The target is a YhcH/YjgK/YiaL family protein from Alistipes indistinctus.

Target sequence: MVLDTLTNLPSYNALNSHFAKVCAYLKEAHLSGLPEGRYPIDGDNAYLMISERDLKKPADAALEVHDRYIDIQIVLSGREGFGWKDRSRCAAPRGAMNTEKDVMFYDDEPSTYFTLGEGEIGIFFPQDAHAPLVGDGRVKKAVVKVKVE

Starting minibinder sequence: QYRPYSDEEFERRFEEALEEARRMLREEGGGEGEPPRDEIYDRAYDIMEVRLDDQQSADFLEYYKRLRQ

Predicted complex (target, then binder):
């Protein structure tokens, strides 16, 4: 897992060959001005989702994992809480991997909680079980999906 | 912890997404004619995906498959 600012995202370009194109796209995108929607970046290799969401209590935020995509989650407005746990330590699956949605859930309690503010990012790899949308109020966020190599 | 949306709740939300999708497609096509039904449904699905969290989106996919059978 990486916690940082959006400005520092290019520092991680060595981690995945698609990150450089993602960084170039995000530099030009004016994310805070984008309406909710799904935006292509690089075909199946990378795409962006912009959404506004109500936050939820920790008990309502399940840990999730992805097999085929890395999440770059970016807070655009408000504050978003997250739970995190190492996937290998999750013992309570809520079902099987949904291969069409590239998502699996766990009922395990997160081992760590943290909060991201405006302009801050979390990068979640397949080994990072994460529970987004924790808190009170609303958030506007971007999620970039980047294909694992 | 997690309480899934009922089929009724998905139906209500999807009907709203269908109306928005239809309006957007008519505007994109210059305001004339009814957009093809499959295009309206595809656009409405994308609207739902943006509005739902990941668990709700996975549940909606199963609802959507039943609807399109």
């Amino acid at each position: 897992m990486v916690l940082d600012t959006l400005t520092n995202l290019p520092s991680y370009n060595a981690l995945n060959s698609h990150f450089a194109k993602v960084c170039a796209y995000l530099k030009e995108a004016h994310l805070s001005g984008l309406p909710e929607g799904r935006y292509p970046i690089d075909g199946d290799n990378a795409y962006l989702m912009i959404s506004e969401r109500d936050l939820k209590k920790p008990a309502d935020a399940a840990l999730e994992v992805h097999d085929r995509y890395i999440d770059i989650q970016i807070v655009l407005s408000g504050r978003e809480g997250f739970g995190w746990k190492d996937r290998s330590r999750c013992a309570a699956p809520r079902g099987a991997m949904n291969t069409e949605k590239d998502v699996m859930f766990y009922d395990d309690e997160p081992s760590t909680y943290f909060t991201l503010g405006e302009g801050e990012i979390g990068i979640f790899f397949p080994q990072d079980a994460h529970a987004p949308l924790v808190g009170d109020g609303r958030v506007k966020k971007a999620v970039v999906k980047v294909k694992v190599e | 912890q997690y309480r899934p949306y009922s089929d009724e709740e998905f139906e209500r939300r999807f009907e709203e997404a269908l109306e928005e999708a239809r309006r957007m497609l008519r505007e994109e096509g210059g305001g004339e004619g009814e957009p093809p039904r499959d295009e309206i449904y595809d656009r409405a699905y994308d609207i739902m995906e943006v509005r739902l969290d990941d668990q709700q989106s996975a549940d909606f996919l199963e609802y959507y498959k039943r609807l399109r059978q």

All structures and outcomes here are computed predictions, and none has been tested experimentally.

## Trial 1

The parent, meaning the best binder so far, is initially the starting design. What is the predicted binding consequence of Q1I, D54R, A58L and E62R?

Predicted binding is reduced, and the parent stays. The binder's Asp54 and Glu62, both in helix 3, lie near the target's Glu64 and Glu100 respectively, so arginines might seem to turn repulsion into attraction. Yet the variant cannot be placed reliably on the target, leaving no contacts to show which replacement hurts.

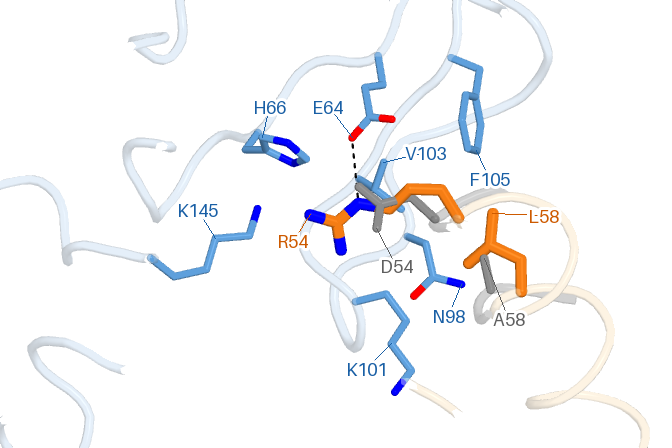
D54R and A58L near the target's Glu64, Phe105, Asn98 and Lys101, with old side chains gray, new ones orange and target residues blue. The close-ups each come from a single predicted structure, whose polar contacts are dashed; the description keeps to bonds found in a majority of the models.

## Trial 2

Is binding predicted to be impaired by Q1F, E49Q, V50I and D53V?

Yes, it is predicted to be severely impaired, with no dependable binding mode. In the parent, Glu49 in helix 2 forms salt bridges with the target's Arg38 and Lys101, and Asp53 in the following loop pairs with the target's Lys56. Neutral glutamine and valine cannot form salt bridges, a plausible cost, though the other replacements may contribute.

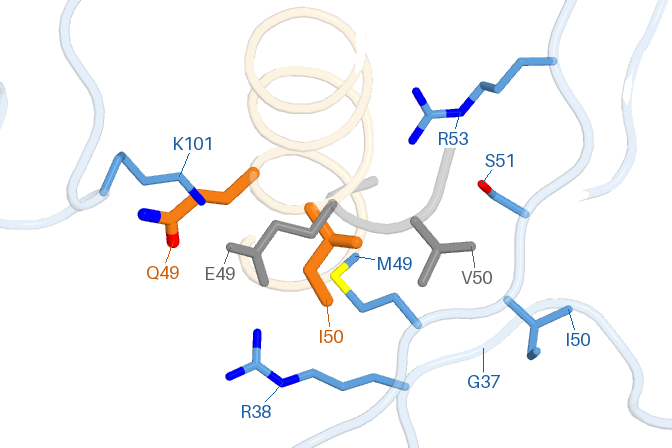
V50I and E49Q, laid onto the parent's pose, near the target's Arg38, Met49 and Lys101.

## Trial 3

Is the variant with Q1K, V50F, S57D and L61R likely to gain or lose affinity?

It is likely to lose a great deal, and its position on the target is unresolved. The parent's Val50 nestles against the target's Glu36, Gly37 and Met49, where a phenyl ring may not fit. The replacements in helix 3 also put charges where the binder's Ser57 hydrogen-bonds to the target's Lys101 and the binder's Leu61 rests against Glu100 and Lys101.

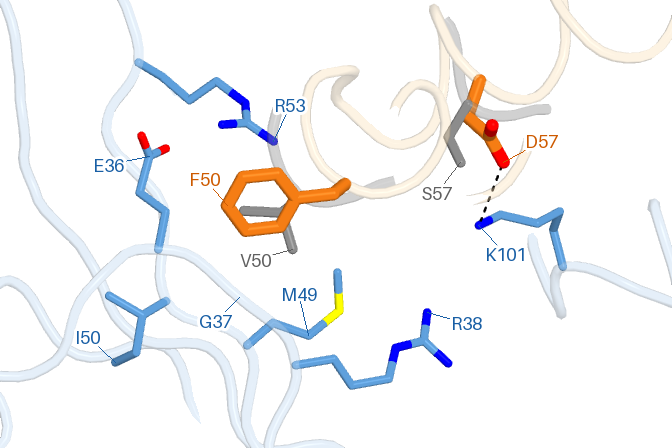
V50F and S57D near the target's Gly37, Met49 and Lys101.

## Trial 4

Can Q1W, E49H, Q55D and S57A be regarded as beneficial for engaging the target?

No, together they are predicted to be highly detrimental, and no convincing complex emerges. Histidine removes the negative charge that the binder's Glu49 offers the target's Arg38 and Lys101. Aspartate shortens the binder's Gln55, which hydrogen-bonds to the target's Arg94 and lies against Phe105. Either could matter, as could the bulkier N-terminus.

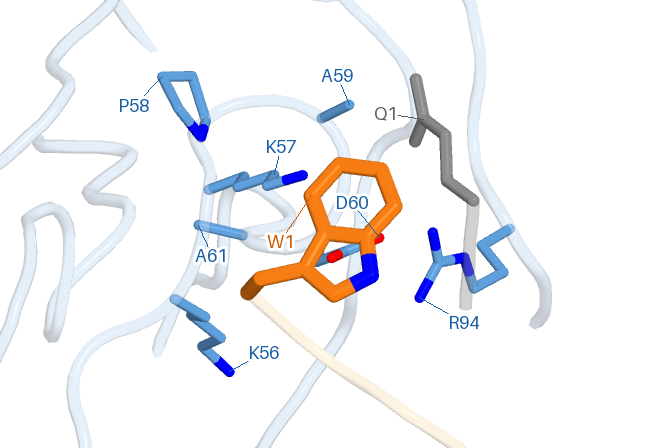
Q1W, laid onto the parent's pose, near the target's Ala59 and Asp60.

## Trial 5

How would you summarise the predicted effect of L52W and K65Y on binding?

Predicted binding is greatly reduced, with no trustworthy pose. Tyrosine cannot keep the salt bridge between the binder's Lys65 and the target's Glu100. The binder's Leu52 makes a backbone hydrogen bond to the target's Arg53. Tryptophan has the same backbone atoms, but its bulk might distort the loop that presents them.

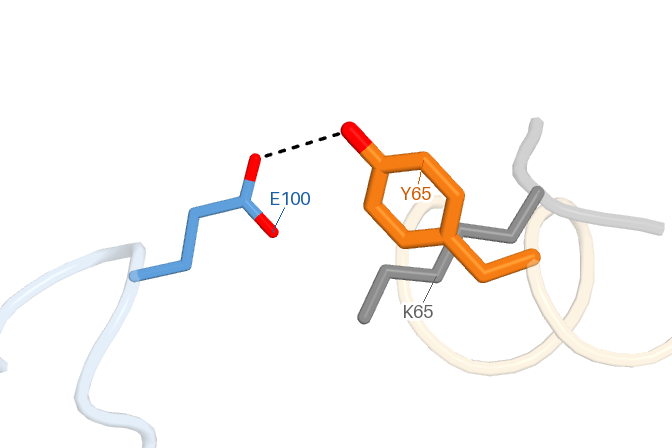
K65Y beside the target's Glu100.

## Trial 6

Do R51M, Q55E and L61Y impair predicted binding?

Yes, predicted binding is impaired. The parent's Arg51 only grazes the target's Arg53, its Gln55 meets the target's Arg94 and Phe105, and its Leu61 leans on the target's Glu100 and Lys101. Glutamate at 55 could in principle pair with that Arg94, but the variant has no reliable pose in which to confirm this or locate the damage.

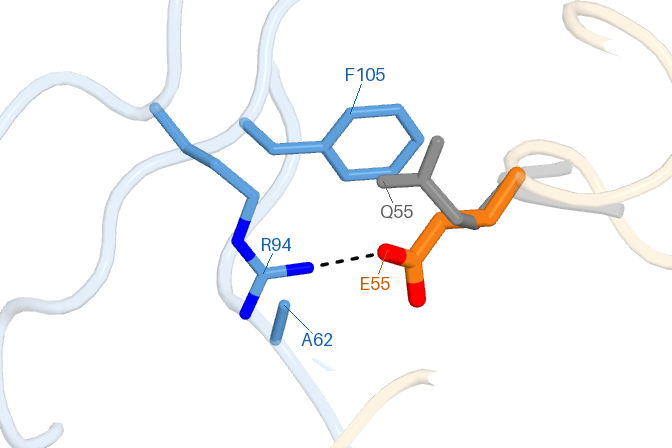
Q55E near the target's Ala62, Arg94 and Phe105.

## Trial 7

Would you expect V50I and L52Q to raise or lower affinity?

Affinity is expected to fall sharply, and the binding mode becomes uncertain. Isoleucine adds just one carbon to the binder's Val50, while glutamine makes position 52 polar. Both parent residues hydrogen-bond through their backbones to the target's Arg53, so this turn out of helix 2 may depend on a precise fit.

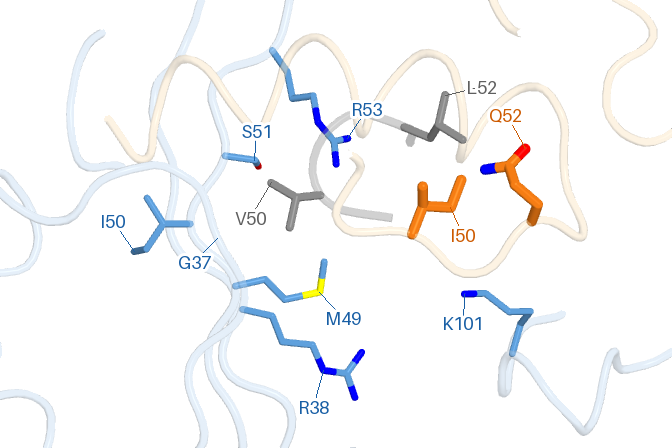
V50I and L52Q, laid onto the parent's pose, near the target's Gly37, Met49 and Arg53.

## Trial 8

Are Y45F, E49Q, V50S and L52I beneficial for predicted engagement?

No, they are predicted to be strongly detrimental, with no settled pose. The binder again loses the charge of Glu49, and serine offers less nonpolar surface than Val50 to the target's Gly37 and Met49. Smaller and larger residues at binder position 50 have now both accompanied losses, which suggests valine suits the site, although none is tested alone.

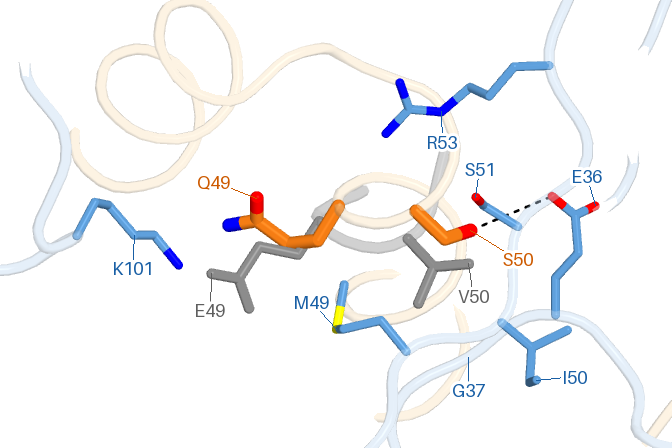
V50S and E49Q near the target's Gly37, Met49 and Lys101.

## Trial 9

What do Q1G and A58V mean for predicted binding?

Predicted binding is enhanced, and this variant becomes the parent. The binder's Ala58 only brushes the target's Asn98 and Lys101, whereas valine sits against both, apparently filling a small gap. Gln1 hardly reaches the target's Ala59 and Asp60, but flexible Gly1 makes a backbone hydrogen bond to that Asp60. Either replacement could carry the gain. Leucine at 58 belongs to the losing variant of trial 1, so more bulk need not help.

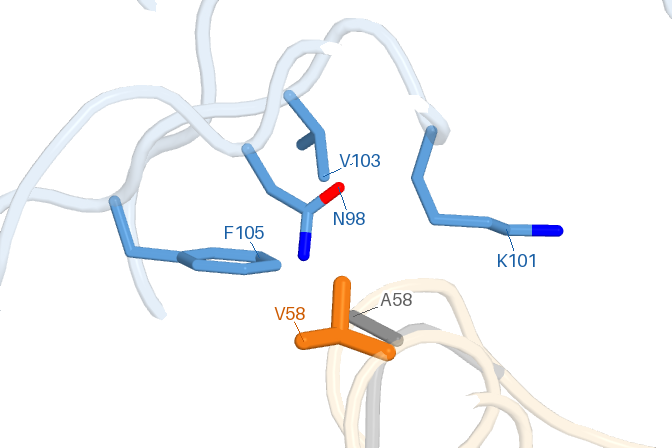
A58V near the target's Asn98, Lys101, Val103 and Phe105.

## Trial 10

Is binding expected to suffer from L52M and D54E?

Yes, it is predicted to be impaired, so the parent stays. The binder's Met52 keeps the backbone bond to the target's Arg53. Its Glu54 still touches the target's Glu64 and Phe105 and adds a salt bridge to Lys145, while its Val58 also reaches Phe105. These additions do not explain the loss, though they leave the like-charge pairing with Glu64 unrelieved.

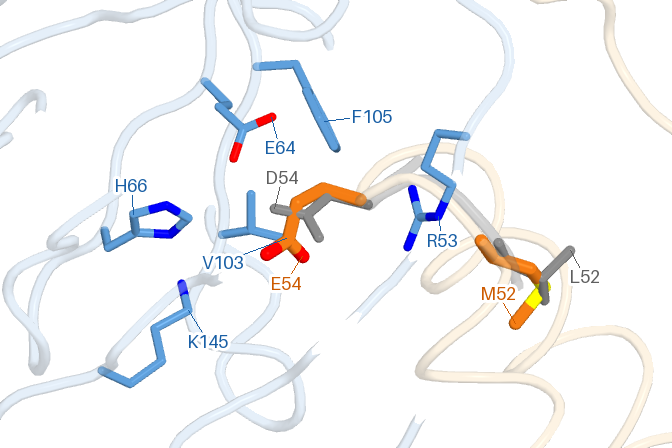
D54E and L52M near the target's Arg53, Glu64, Phe105 and Lys145.

## Trial 11

Is affinity likely to rise or fall with Y2F, Y45N, D54I and L61K?

It is likely to fall steeply, and no credible pose is found. The binder's Tyr2 and Tyr45 only skim the target's Arg94 and Lys101 respectively. Isoleucine at 54 removes the repulsion with the target's Glu64 but puts a branched hydrocarbon beside that carboxylate. Lysine at 61 brings a positive charge near the target's Lys101 as well as Glu100. The blame cannot be divided.

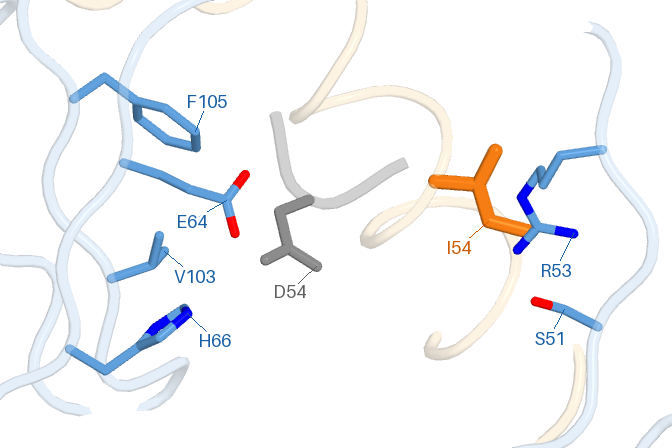
D54I, laid onto the parent's pose, near the target's Glu64, His66 and Phe105.

## Trial 12

Can R13L, D54S, Q55R and L61H be considered helpful for engaging the target?

Yes, the set is predicted to be beneficial and is carried forward. The binder's Ser54 hydrogen-bonds to the target's Glu64, where aspartate presented a like charge, and still touches Phe105. A small neutral hydroxyl plausibly suits this spot better than the arginine, glutamate or isoleucine tried earlier.

The binder's Arg55 extends glutamine's contact with the target's Phe105 to Ala62 and Arg94, despite sharing the latter's charge. His61 keeps leucine's contacts with the target's Glu100 and Lys101, and position 13 stays off the interface. In helix 2, Tyr45 gains a hydrogen bond to the target's Lys101 and Asp46 meets the target's Arg38, while Glu49 trades its Arg38 salt bridge for contact with the target's Met49. No single replacement can claim the gain.

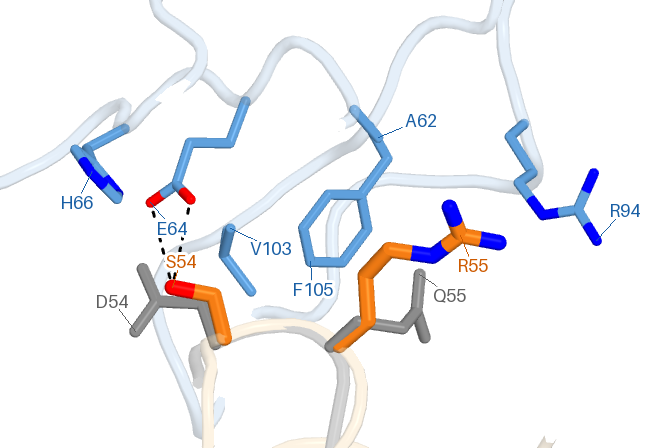
D54S and Q55R near the target's Ala62, Glu64, Arg94 and Phe105.

## Trial 13

What is the predicted consequence of R23A and M48A for binding?

Predicted binding is essentially unaltered, and the parent is kept. Neither binder position, in helices 1 and 2 respectively, contacts the target consistently before or after, which probably explains the tolerance. Other contacts shift without net benefit: the binder's Arg51 meets the target's Glu36, for example, while its Val58 leaves the target's Phe105.

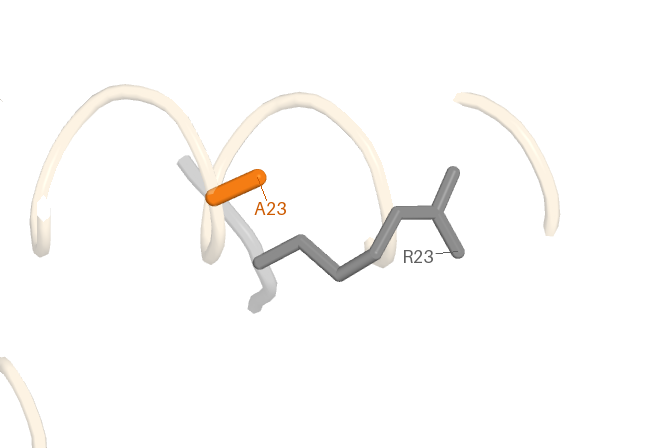
R23A, with no target residue close enough to be drawn.

## Trial 14

Is predicted binding impaired by E49S, R51K, L52E and S54E?

Yes, predicted binding is badly impaired, and the complex is no longer well defined. Serine gives up the salt bridge from the binder's Glu49 to the target's Lys101, and glutamate at 54 restores a negative charge beside the target's Glu64. The binder's Arg51 and Leu52, whose backbones both bond to the target's Arg53, change too, so there are several plausible causes.

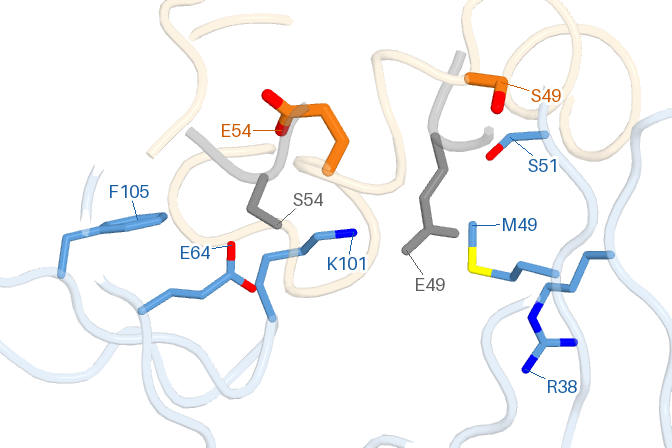
S54E and E49S, laid onto the parent's pose, near the target's Met49, Glu64, Lys101 and Phe105.

## Trial 15

Is the variant with S57A, H61L and Y63W likely to gain or lose affinity?

It is likely to lose affinity and is set aside. The binder's Leu61 touches the target's Glu100 and Lys101 as histidine does, position 57 remains marginal, and position 63 makes no lasting contact. The binder's Glu49 regains the target's Arg38 and leaves Met49, but its Tyr45 loses the hydrogen bond to the target's Lys101. Polar histidine may suit this charged loop better than leucine, though the contacts do not establish that.

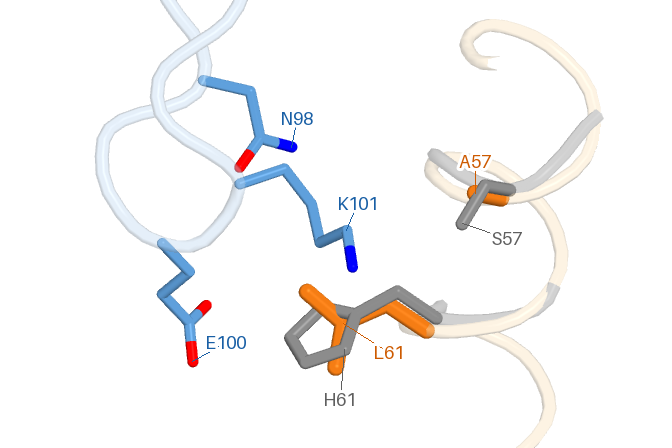
H61L and S57A near the target's Asn98, Glu100 and Lys101.

## Trial 16

Do M24Q, Q56E and S57A benefit predicted engagement of the target?

No, they are predicted to be inconsequential, so the parent stays. The binder's Glu56 turns a glancing contact with the target's Arg53 into a salt bridge, and its Gln24 just reaches the target's Glu36. An exposed ion pair may gain little over contact with water. S57A is tolerated here, which makes it a less likely cause of the loss in trial 15.

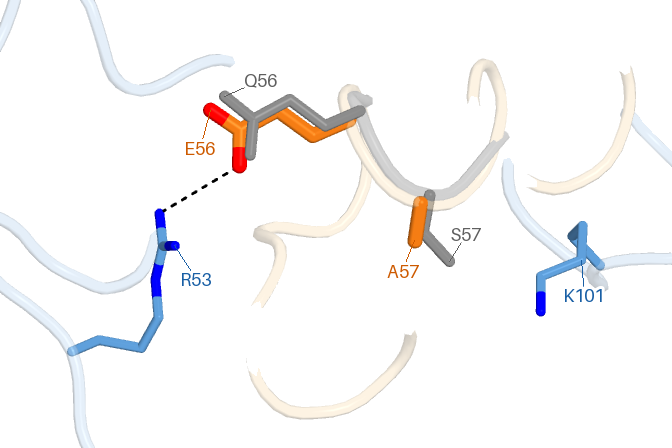
Q56E and S57A near the target's Arg53 and Lys101.

## Trial 17

How is binding predicted to respond to E49M, S54R, H61K and E62L?

Predicted binding is drastically reduced, with no reliable placement. Methionine at 49 cannot form a salt bridge with the target's Lys101, and lysine at 61 could repel that same residue. Arginine at 54 complements the target's Glu64 in charge but may be too large for serine's place. Removing the binder's Glu62 from beside the target's Glu100 does not rescue the set.

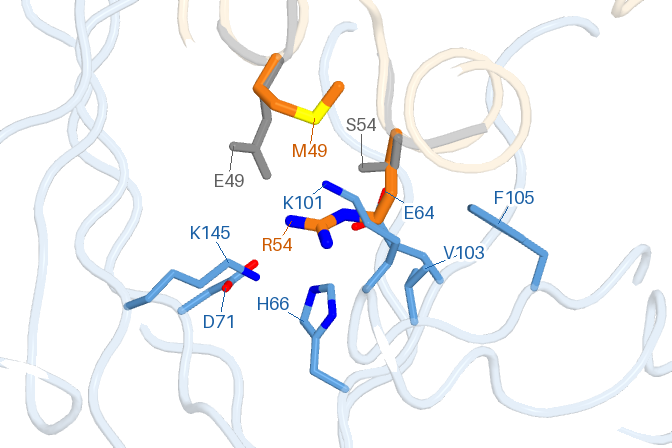
E49M and S54R, laid onto the parent's pose, near the target's Glu64, Lys101 and Phe105.

## Trial 18

Are E27I, I47L and Y63W predicted to impair binding?

Not at all; predicted binding is enhanced, and this variant becomes the parent. Leu47 in helix 2 lies against the target's Glu36, which isoleucine does not steadily reach. The binder's Arg51 now forms a salt bridge with that Glu36, and its Glu49 exchanges contact with the target's Met49 for the Arg38 salt bridge. Leucine's different branching may help seat the helix. Binder positions 27 and 63 remain away from the target, but could contribute through the fold.

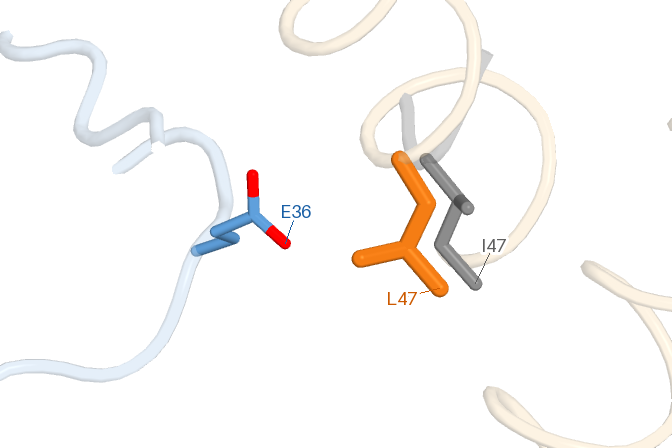
I47L beside the target's Glu36.

## Trial 19

Should Y45A and E49D be expected to strengthen or weaken affinity?

They are expected to weaken it, and the parent stays. Alanine removes the hydrogen bond from the binder's Tyr45 to the target's Lys101. Aspartate at 49 keeps its salt bridge to that lysine but loses the one to the target's Arg38, probably because it is a carbon shorter. Reach seems to matter alongside charge, although the two losses cannot be weighed separately.

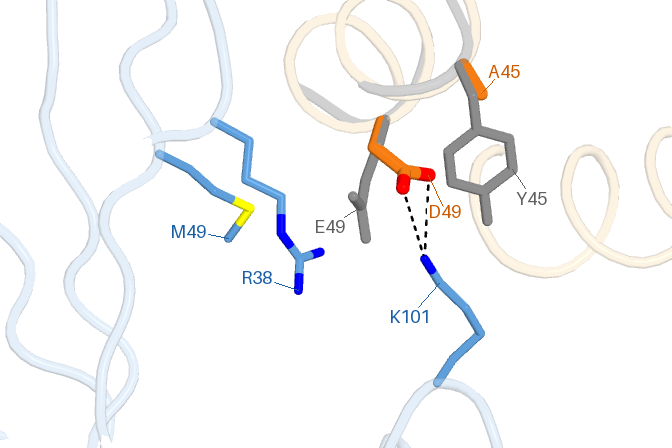
E49D and Y45A near the target's Arg38, Met49 and Lys101.

## What the target wants

The best design comes from trial 18 and carries Q1G, R13L, E27I, I47L, D54S, Q55R, A58V, L61H and Y63W. It is predicted to bind far better than the starting design, with a confidently modelled interface.

Final sequence: GYRPYSDEEFERLFEEALEEARRMLRIEGGGEGEPPRDEIYDRAYDLMEVRLDSRQSVDFHEWYKRLRQ

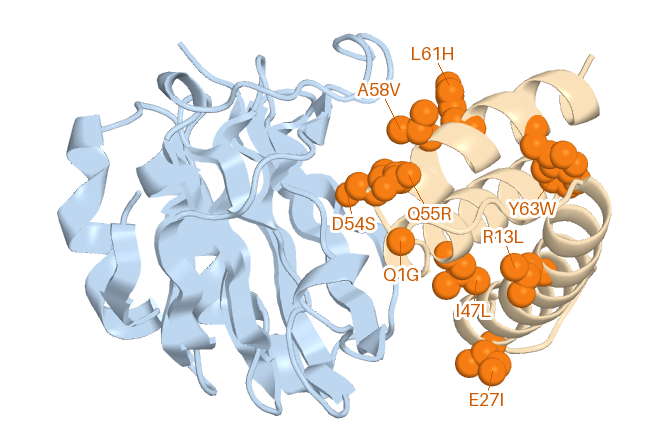
The final complex, with the target pale blue, the binder pale orange and side chains that differ from the start as orange spheres.

In the binder's helix 2, the predictions favor a long acidic Glu49 spanning the target's Arg38 and Lys101, with Tyr45 hydrogen-bonding to that lysine. They favor compact, nonpolar Val50 against the target's Gly37, Met49 and Ser51, and Leu47 and Arg51 at the target's Glu36. The backbones of the binder's Arg51 and Leu52 hold the target's Arg53, while acidic Asp53 pairs with the target's Arg53 and Lys56.

In helix 3, they favor small, polar Ser54 at the target's Glu64, long Arg55 along the target's Phe105, modestly sized Val58 at the target's Lys101, and His61 and basic Lys65 at the target's Glu100. At the N-terminus, Gly1 offers its backbone to the target's Asp60.

The predictions argue against neutralising or shortening the binder's Glu49, replacing its Val50 or Leu52, and putting a large side chain at 54 or a strongly basic one at 61. These preferences are inferred from combined replacements, and an added salt bridge is no guarantee of better predicted binding.